The starting design was an 85-residue minibinder that lay along a strand of ComGF, a minor pilin of the competence type IV pilus of Staphylococcus simulans. Every structure and change in binding described here was predicted by computation, and none was measured.

Target sequence: PLFKSVKTVNKHMDDASLCHYEFFAQDISREIKHIPIDKINVSNRRITLQEDSKQTAYIFSNRKIYKNINSRGNITLIQDISDFKVTKIDDKYLKVEMTLIENEEKYYKVLYL

Starting binder sequence: SLAAARALTDRVAAVLIDAGITNFSLDVTSDDGGQLYVSASGVDPDREFDLDPDIPDEARIAAEIVRRNPDLVVLPDGRVRRRRQ

The predicted pose of the binder on its target:
């Protein structure tokens, strides 16, 4: 009999989406780790990190988050995002809110960085 | 609803922040009845964090979540939800 992956397909699709989110979360956490809060510029559509001559940007557009370095190499990190909001809290840390869409369901995720 | 999800994660996050936890994600899911569940995890691959009841420091944080939010419970798998009536 064929491997029936219907039950595991739901897990695999959920796992794949979670992996993409986890990659985004780890990537930005790594990039921001050594950057003073004063060198982070935020809006609902963009997070910009300035480290000497290197500027890293995470940009929300077209239901996706792109990453570039010095305005080059716009690489898609995650997609199927219906909402993206970034807040700088008390000049100490970031709150990054996201709504992901999977199979017409919405999943709320928030990062504290 | 989004507002309910945000409100729940705000309460959980406040405890984590006060406990000194940084670089974490709160993920909200729901069951068929609309009950919201919050999962907490660290996003630094070199430093694991979740609300594991077998890890004393994490169990203490879970207890603090409930102490500050008596209408919430922390499940054995670490997820946070409202108490059932």
């Amino acid at each position: 009999p064929l491997f029936k992956s219907v039950k595991t397909v739901n897990k695999h699709m959920d796992d794949a989406s979670l992996c993409h989110y986890e990659f985004f979360a780890q990537d930005i956490s790594r990039e921001i780790k050594h950057i003073p809060i004063d060198k982070i510029n935020v809006s609902n559509r963009r997070i910009t990190l300035q480290e000497d001559s290197k500027q890293t940007a995470y940009i929300f557009s077209n239901r996706k988050i792109y990453k570039n370095i010095n305005s080059r190499g716009n690489i898609t990190l995650i997609q199927d995002i219906s909402d993206f909001k970034v807040t700088k809290i008390d000049d100490k840390y970031l709150k990054v809110e996201m709504t992901l869409i999977e199979n017409e369901e919405k999943y709320y995720k928030v990062l504290y960085l | 609803s989004l507002a309910a999800a945000r409100a729940l994660t705000d309460r959980v996050a406040a405890v984590l922040i006060d406990a000194g936890i940084t670089n974490f994600s709160l993920d909200v899911t729901s069951d068929d009845g609309g009950q919201l569940y919050v999962s907490a995890s660290g996003v630094d691959p070199d430093r694991e964090f979740d609300l594991d009841p077998d890890i004393p420091d994490e169990a203490r944080i879970a207890a603090e979540i409930v102490r500050r939010n008596p209408d919430l419970v922390v499940l054995p798998d670490g997820r946070v939800r409202r108490r059932r009536q």

The binder's first strand paired with the target's, its F24, L26 and V28 making backbone hydrogen bonds to target Y112, V110 and Y108, respectively. Its first helix covered those target side chains and formed salt bridges from R6 to target E97 and from D10 to target K95. A binder loop carrying V43 and D44 met a target helix.

The first candidate, L26V, ranked lower than the start. Valine kept the backbone bond to target V110, but its side chain touched target Y112 instead, and binder A5, T9 and V28 lost contacts nearby. The shorter side chain probably filled this space less well.

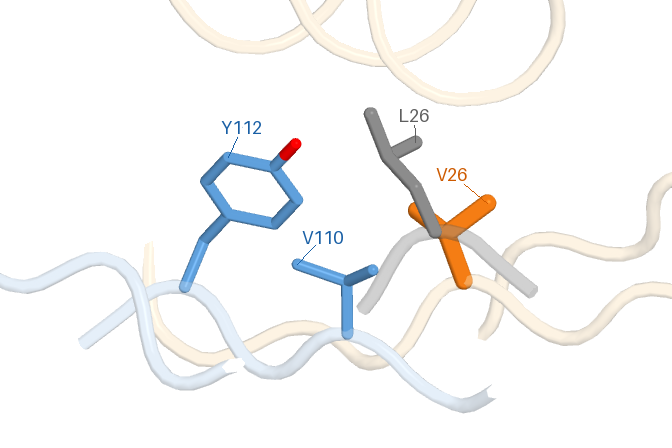
L26V beside target V110 and Y112, with the old side chain gray, the new one orange and target residues blue. The close-ups each come from a single predicted structure, whose polar contacts are dashed; a bond that most other predictions lack is treated as absent in the text.

With R6N, computed binding fell sharply. Asparagine hydrogen-bonded to target K95 and Y108 but gave up the salt bridge to E97, while binder L26 shifted from target V110 to Y112. A short, neutral side chain apparently could not replace arginine's reach and charge.

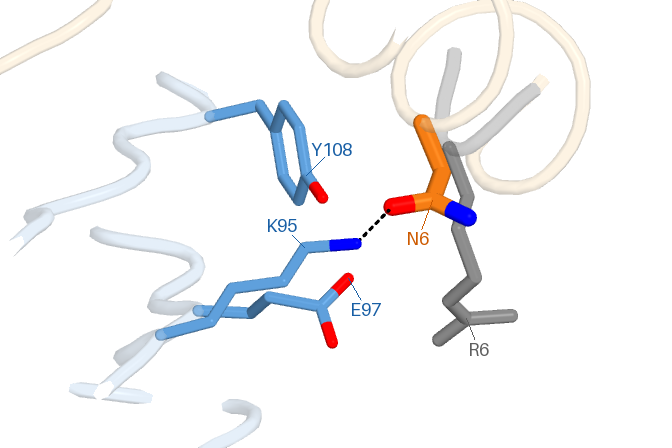
R6N with target K95, E97 and Y108.

V43I ranked about level with the start. Isoleucine kept valine's contacts with target A25 and L111 and also reached Q26, but binder D44 lost its salt bridge to target K33. The gain and loss may have offset each other.

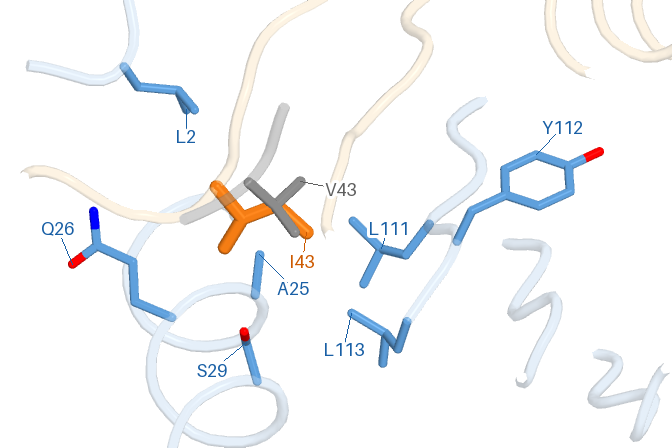
V43I among target residues including A25, Q26 and L111.

A5I+F24L was much less likely to bind, by the model. Binder I5 still touched target Y108, and L24 retained its contacts with target Y112. Around them, binder T9 and V28 stopped resting against Y108, and L26 slid from target V110 to Y112, although binder D10 gained a hydrogen bond to Y112. A bulkier helix residue or the missing aromatic ring could each have unsettled the packing.

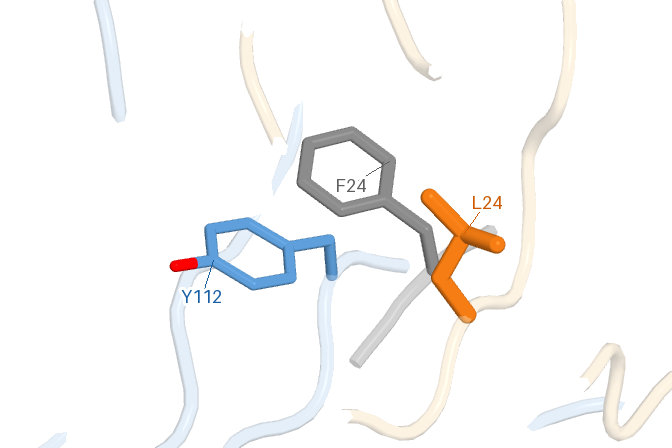
F24L next to target Y112.

The modelled interface improved with V28A, which became the running best. Like valine, alanine bonded to the backbone of target Y108 and nestled against that residue, so the contacts did not explain the gain.

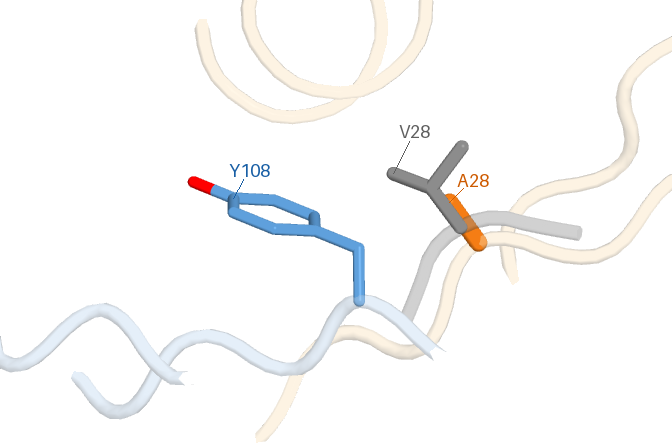
V28A beside target Y108.

Added to V28A, N23M+S41R raised computed binding, and both mutations were carried forward. Methionine traded asparagine's backbone bond to target Y112 for packing against target S29, K33 and L113. Arginine formed a salt bridge with target E22, where serine had no lasting partner. The binder's V43 moved from target A25 to S29, its D44 and P45 settled against target K33 and R30, and its A28 lost side-chain contact with target Y108. The added nonpolar surface, the charge pair or both may have helped.

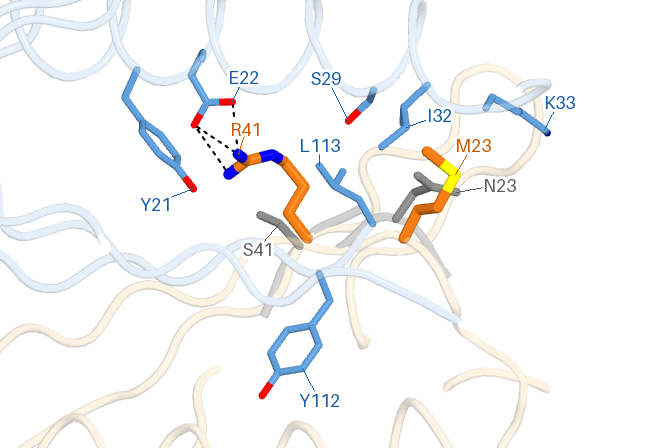
N23M+S41R with target residues including E22, S29, K33 and L113.

L2M left computed binding essentially unchanged. Leucine had rested on target Y108, whereas methionine only grazed target T99, K106 and Y108, suggesting that this end of the helix contributed little.

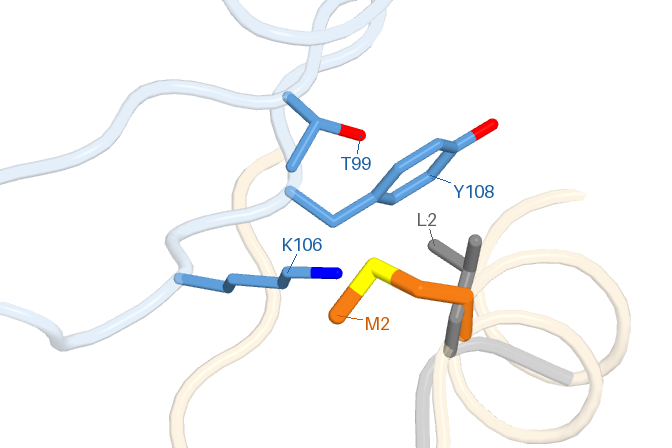
L2M near target T99, K106 and Y108.

The L26F candidate was expected to be a far weaker binder than the running best. Phenylalanine kept leucine's contacts with target V110 and added one with Y112, so no lost contact accounted for the drop. The rigid ring may have been too bulky for this spot.

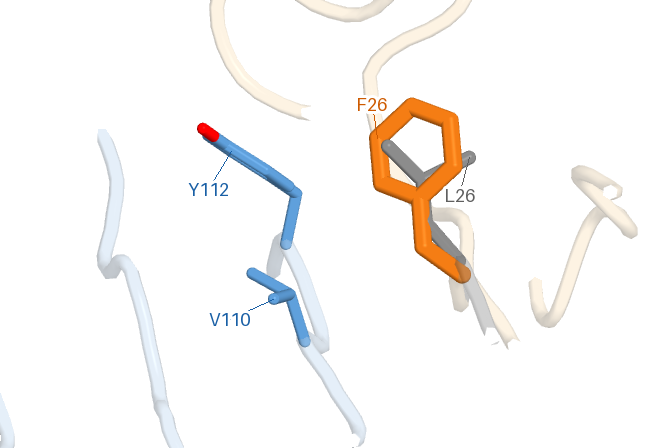
L26F with target V110 and Y112.

I17R made no real difference to the ranking. Arginine lay against target Y93 and Y112 as isoleucine had, plausibly because its long carbon chain and flat charged tip can both sit on aromatic rings.

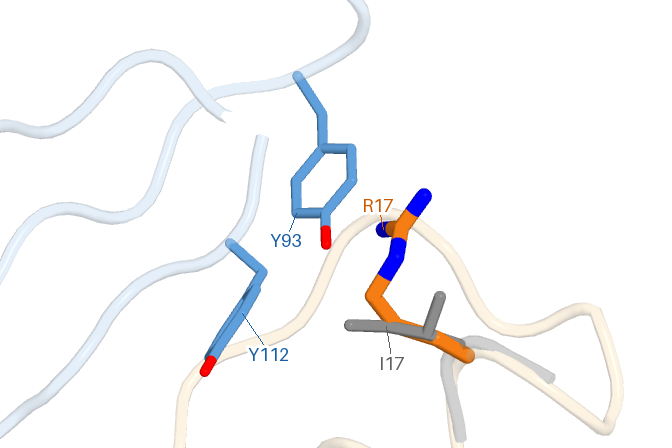
I17R alongside target Y93 and Y112.

By the model, R79K was about as likely to bind as the running best. Arginine had only brushed target N10, and lysine made no persistent contact. This swap preserved the charge at a peripheral site on the binder's fourth strand, so there was probably little to lose.

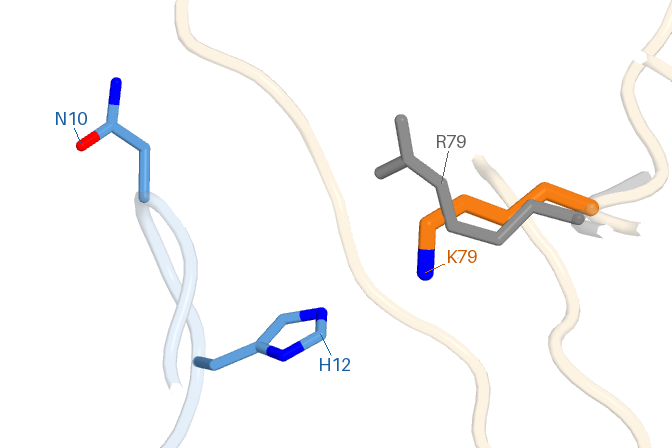
R79K with target N10 and H12.

The modelled interface deteriorated with T22I+M23E. Binder position 22 still only skimmed target Y112 and L113. Glutamate replaced methionine's packing with a hydrogen bond to target S29, and binder V43, D44 and P45 lost contacts along the target helix, though A28 again touched target Y108. Putting a charge in place of methionine seemed the likelier cause, but neither mutation was tried alone.

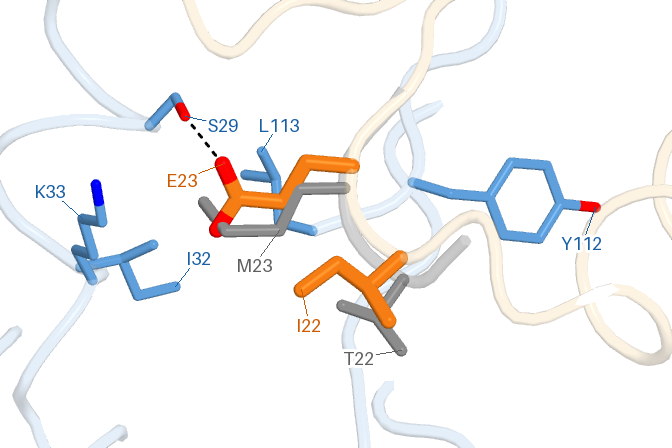
T22I+M23E with target S29, I32, K33, Y112 and L113.

D10N+L26M ranked alongside the running best. Asparagine turned the salt bridge with target K95 into a hydrogen bond, and methionine preserved leucine's backbone bond and packing with target V110. Being flexible and close to leucine in size, methionine may have fitted where valine and phenylalanine did not.

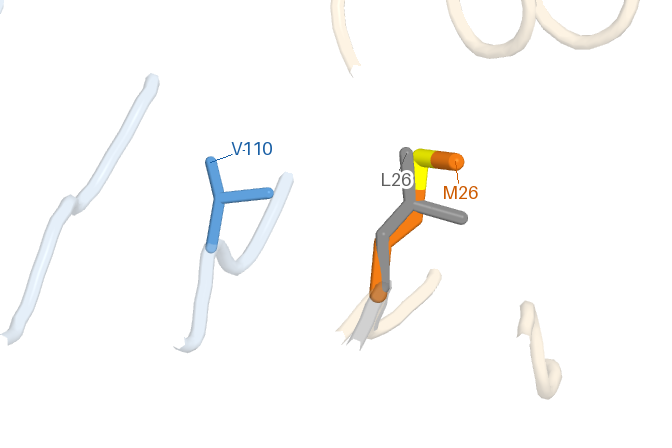
L26M against target V110.

Computed binding held steady with L2G. Removing the side chain ended its contact with target Y108, and binder D44 lost its packing against target K33. Together with L2M, this suggested that the leucine was dispensable.

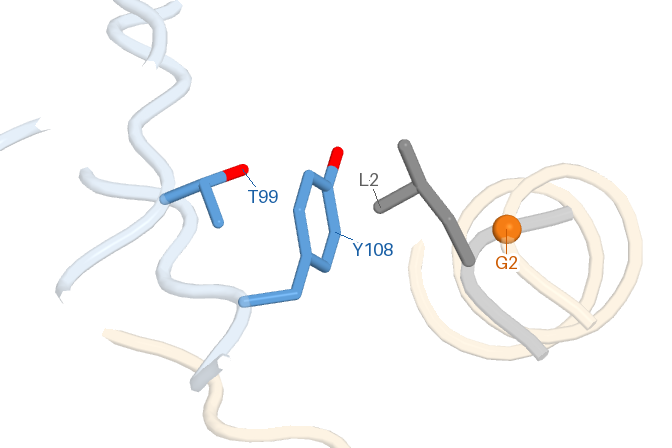
L2G near target T99 and Y108.

D27S was expected to bind about as well as the running best. Serine stayed against target K109 with a hydrogen bond in place of the salt bridge, and binder A28 regained side-chain contact with target Y108. A small polar residue seemed sufficient here.

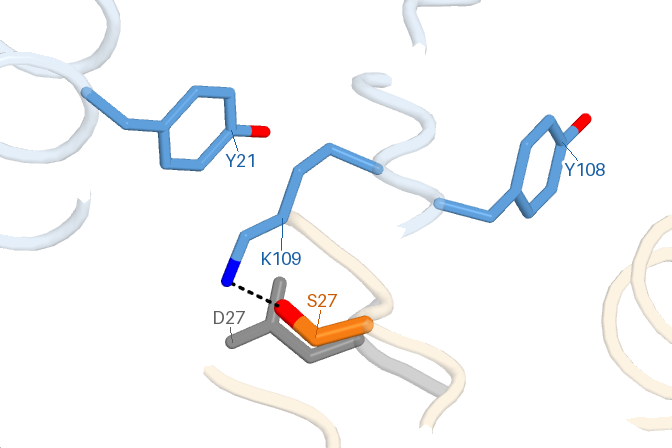
D27S with target Y21, Y108 and K109.

F24M+A28W ranked lower. Methionine kept phenylalanine's contacts with target Y112. Tryptophan leaned on target Y108, but the backbone bond there disappeared, binder A5 left Y108, and binder L26 picked up a contact with Y112. The large ring may have pried the paired strands apart, although the change at position 24 could also have contributed.

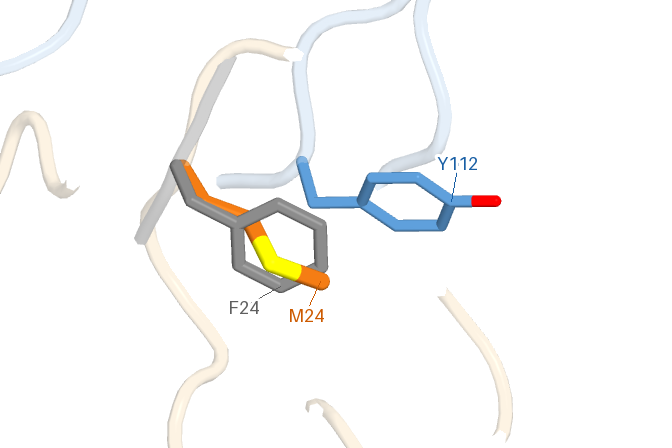
F24M beside target Y112.

With L2R+D27F, computed binding went down. Arginine left target Y108 for a salt bridge with target D83. Phenylalanine spread across target M13, L18, Y107 and K109 but could not pair with the lysine's charge. Binder S25 exchanged its hydrogen bond to target Y21 for packing against Y21 and L111, while binder A28 gained contact with target Y108 and P45 lost target R30. The lost polar interactions may have outweighed the new contacts, though the two mutations' effects could not be separated.

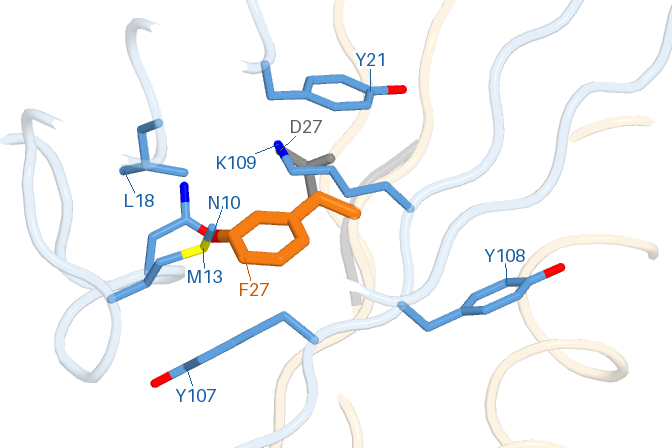
D27F among target residues including M13, L18, Y107 and K109.

The best design overall was N23M+V28A+S41R, which ranked higher than the start and had a confidently predicted interface.

Final binder sequence: SLAAARALTDRVAAVLIDAGITMFSLDATSDDGGQLYVSARGVDPDREFDLDPDIPDEARIAAEIVRRNPDLVVLPDGRVRRRRQ

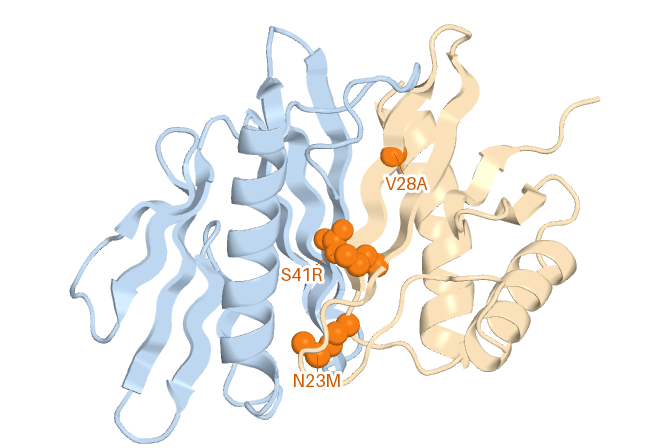
The whole final complex, with the target pale blue, the binder pale orange and the side chains of N23M+V28A+S41R as orange spheres.

The predictions favored a binder whose positions 24, 26 and 28 paired through the backbone with target Y112, V110 and Y108, under a helix whose R6 reached target E97. Binder position 26 suited a medium-sized nonpolar residue, leucine or apparently methionine, and position 28 did best with alanine. Phenylalanine was the safest choice at 24, although its replacements came only in double mutants. Against the target helix, the favored combination was methionine at binder position 23 with arginine at 41 facing target E22.

Other binder positions were more forgiving: 10 and 27 accepted neutral hydrogen-bonding partners for target K95 and K109, 17 accepted arginine, 43 isoleucine, and 2 even glycine. The predictions argued against asparagine at 6 and valine or phenylalanine at 26 and, less certainly, against glutamate at 23 or large aromatic rings at 27 and 28.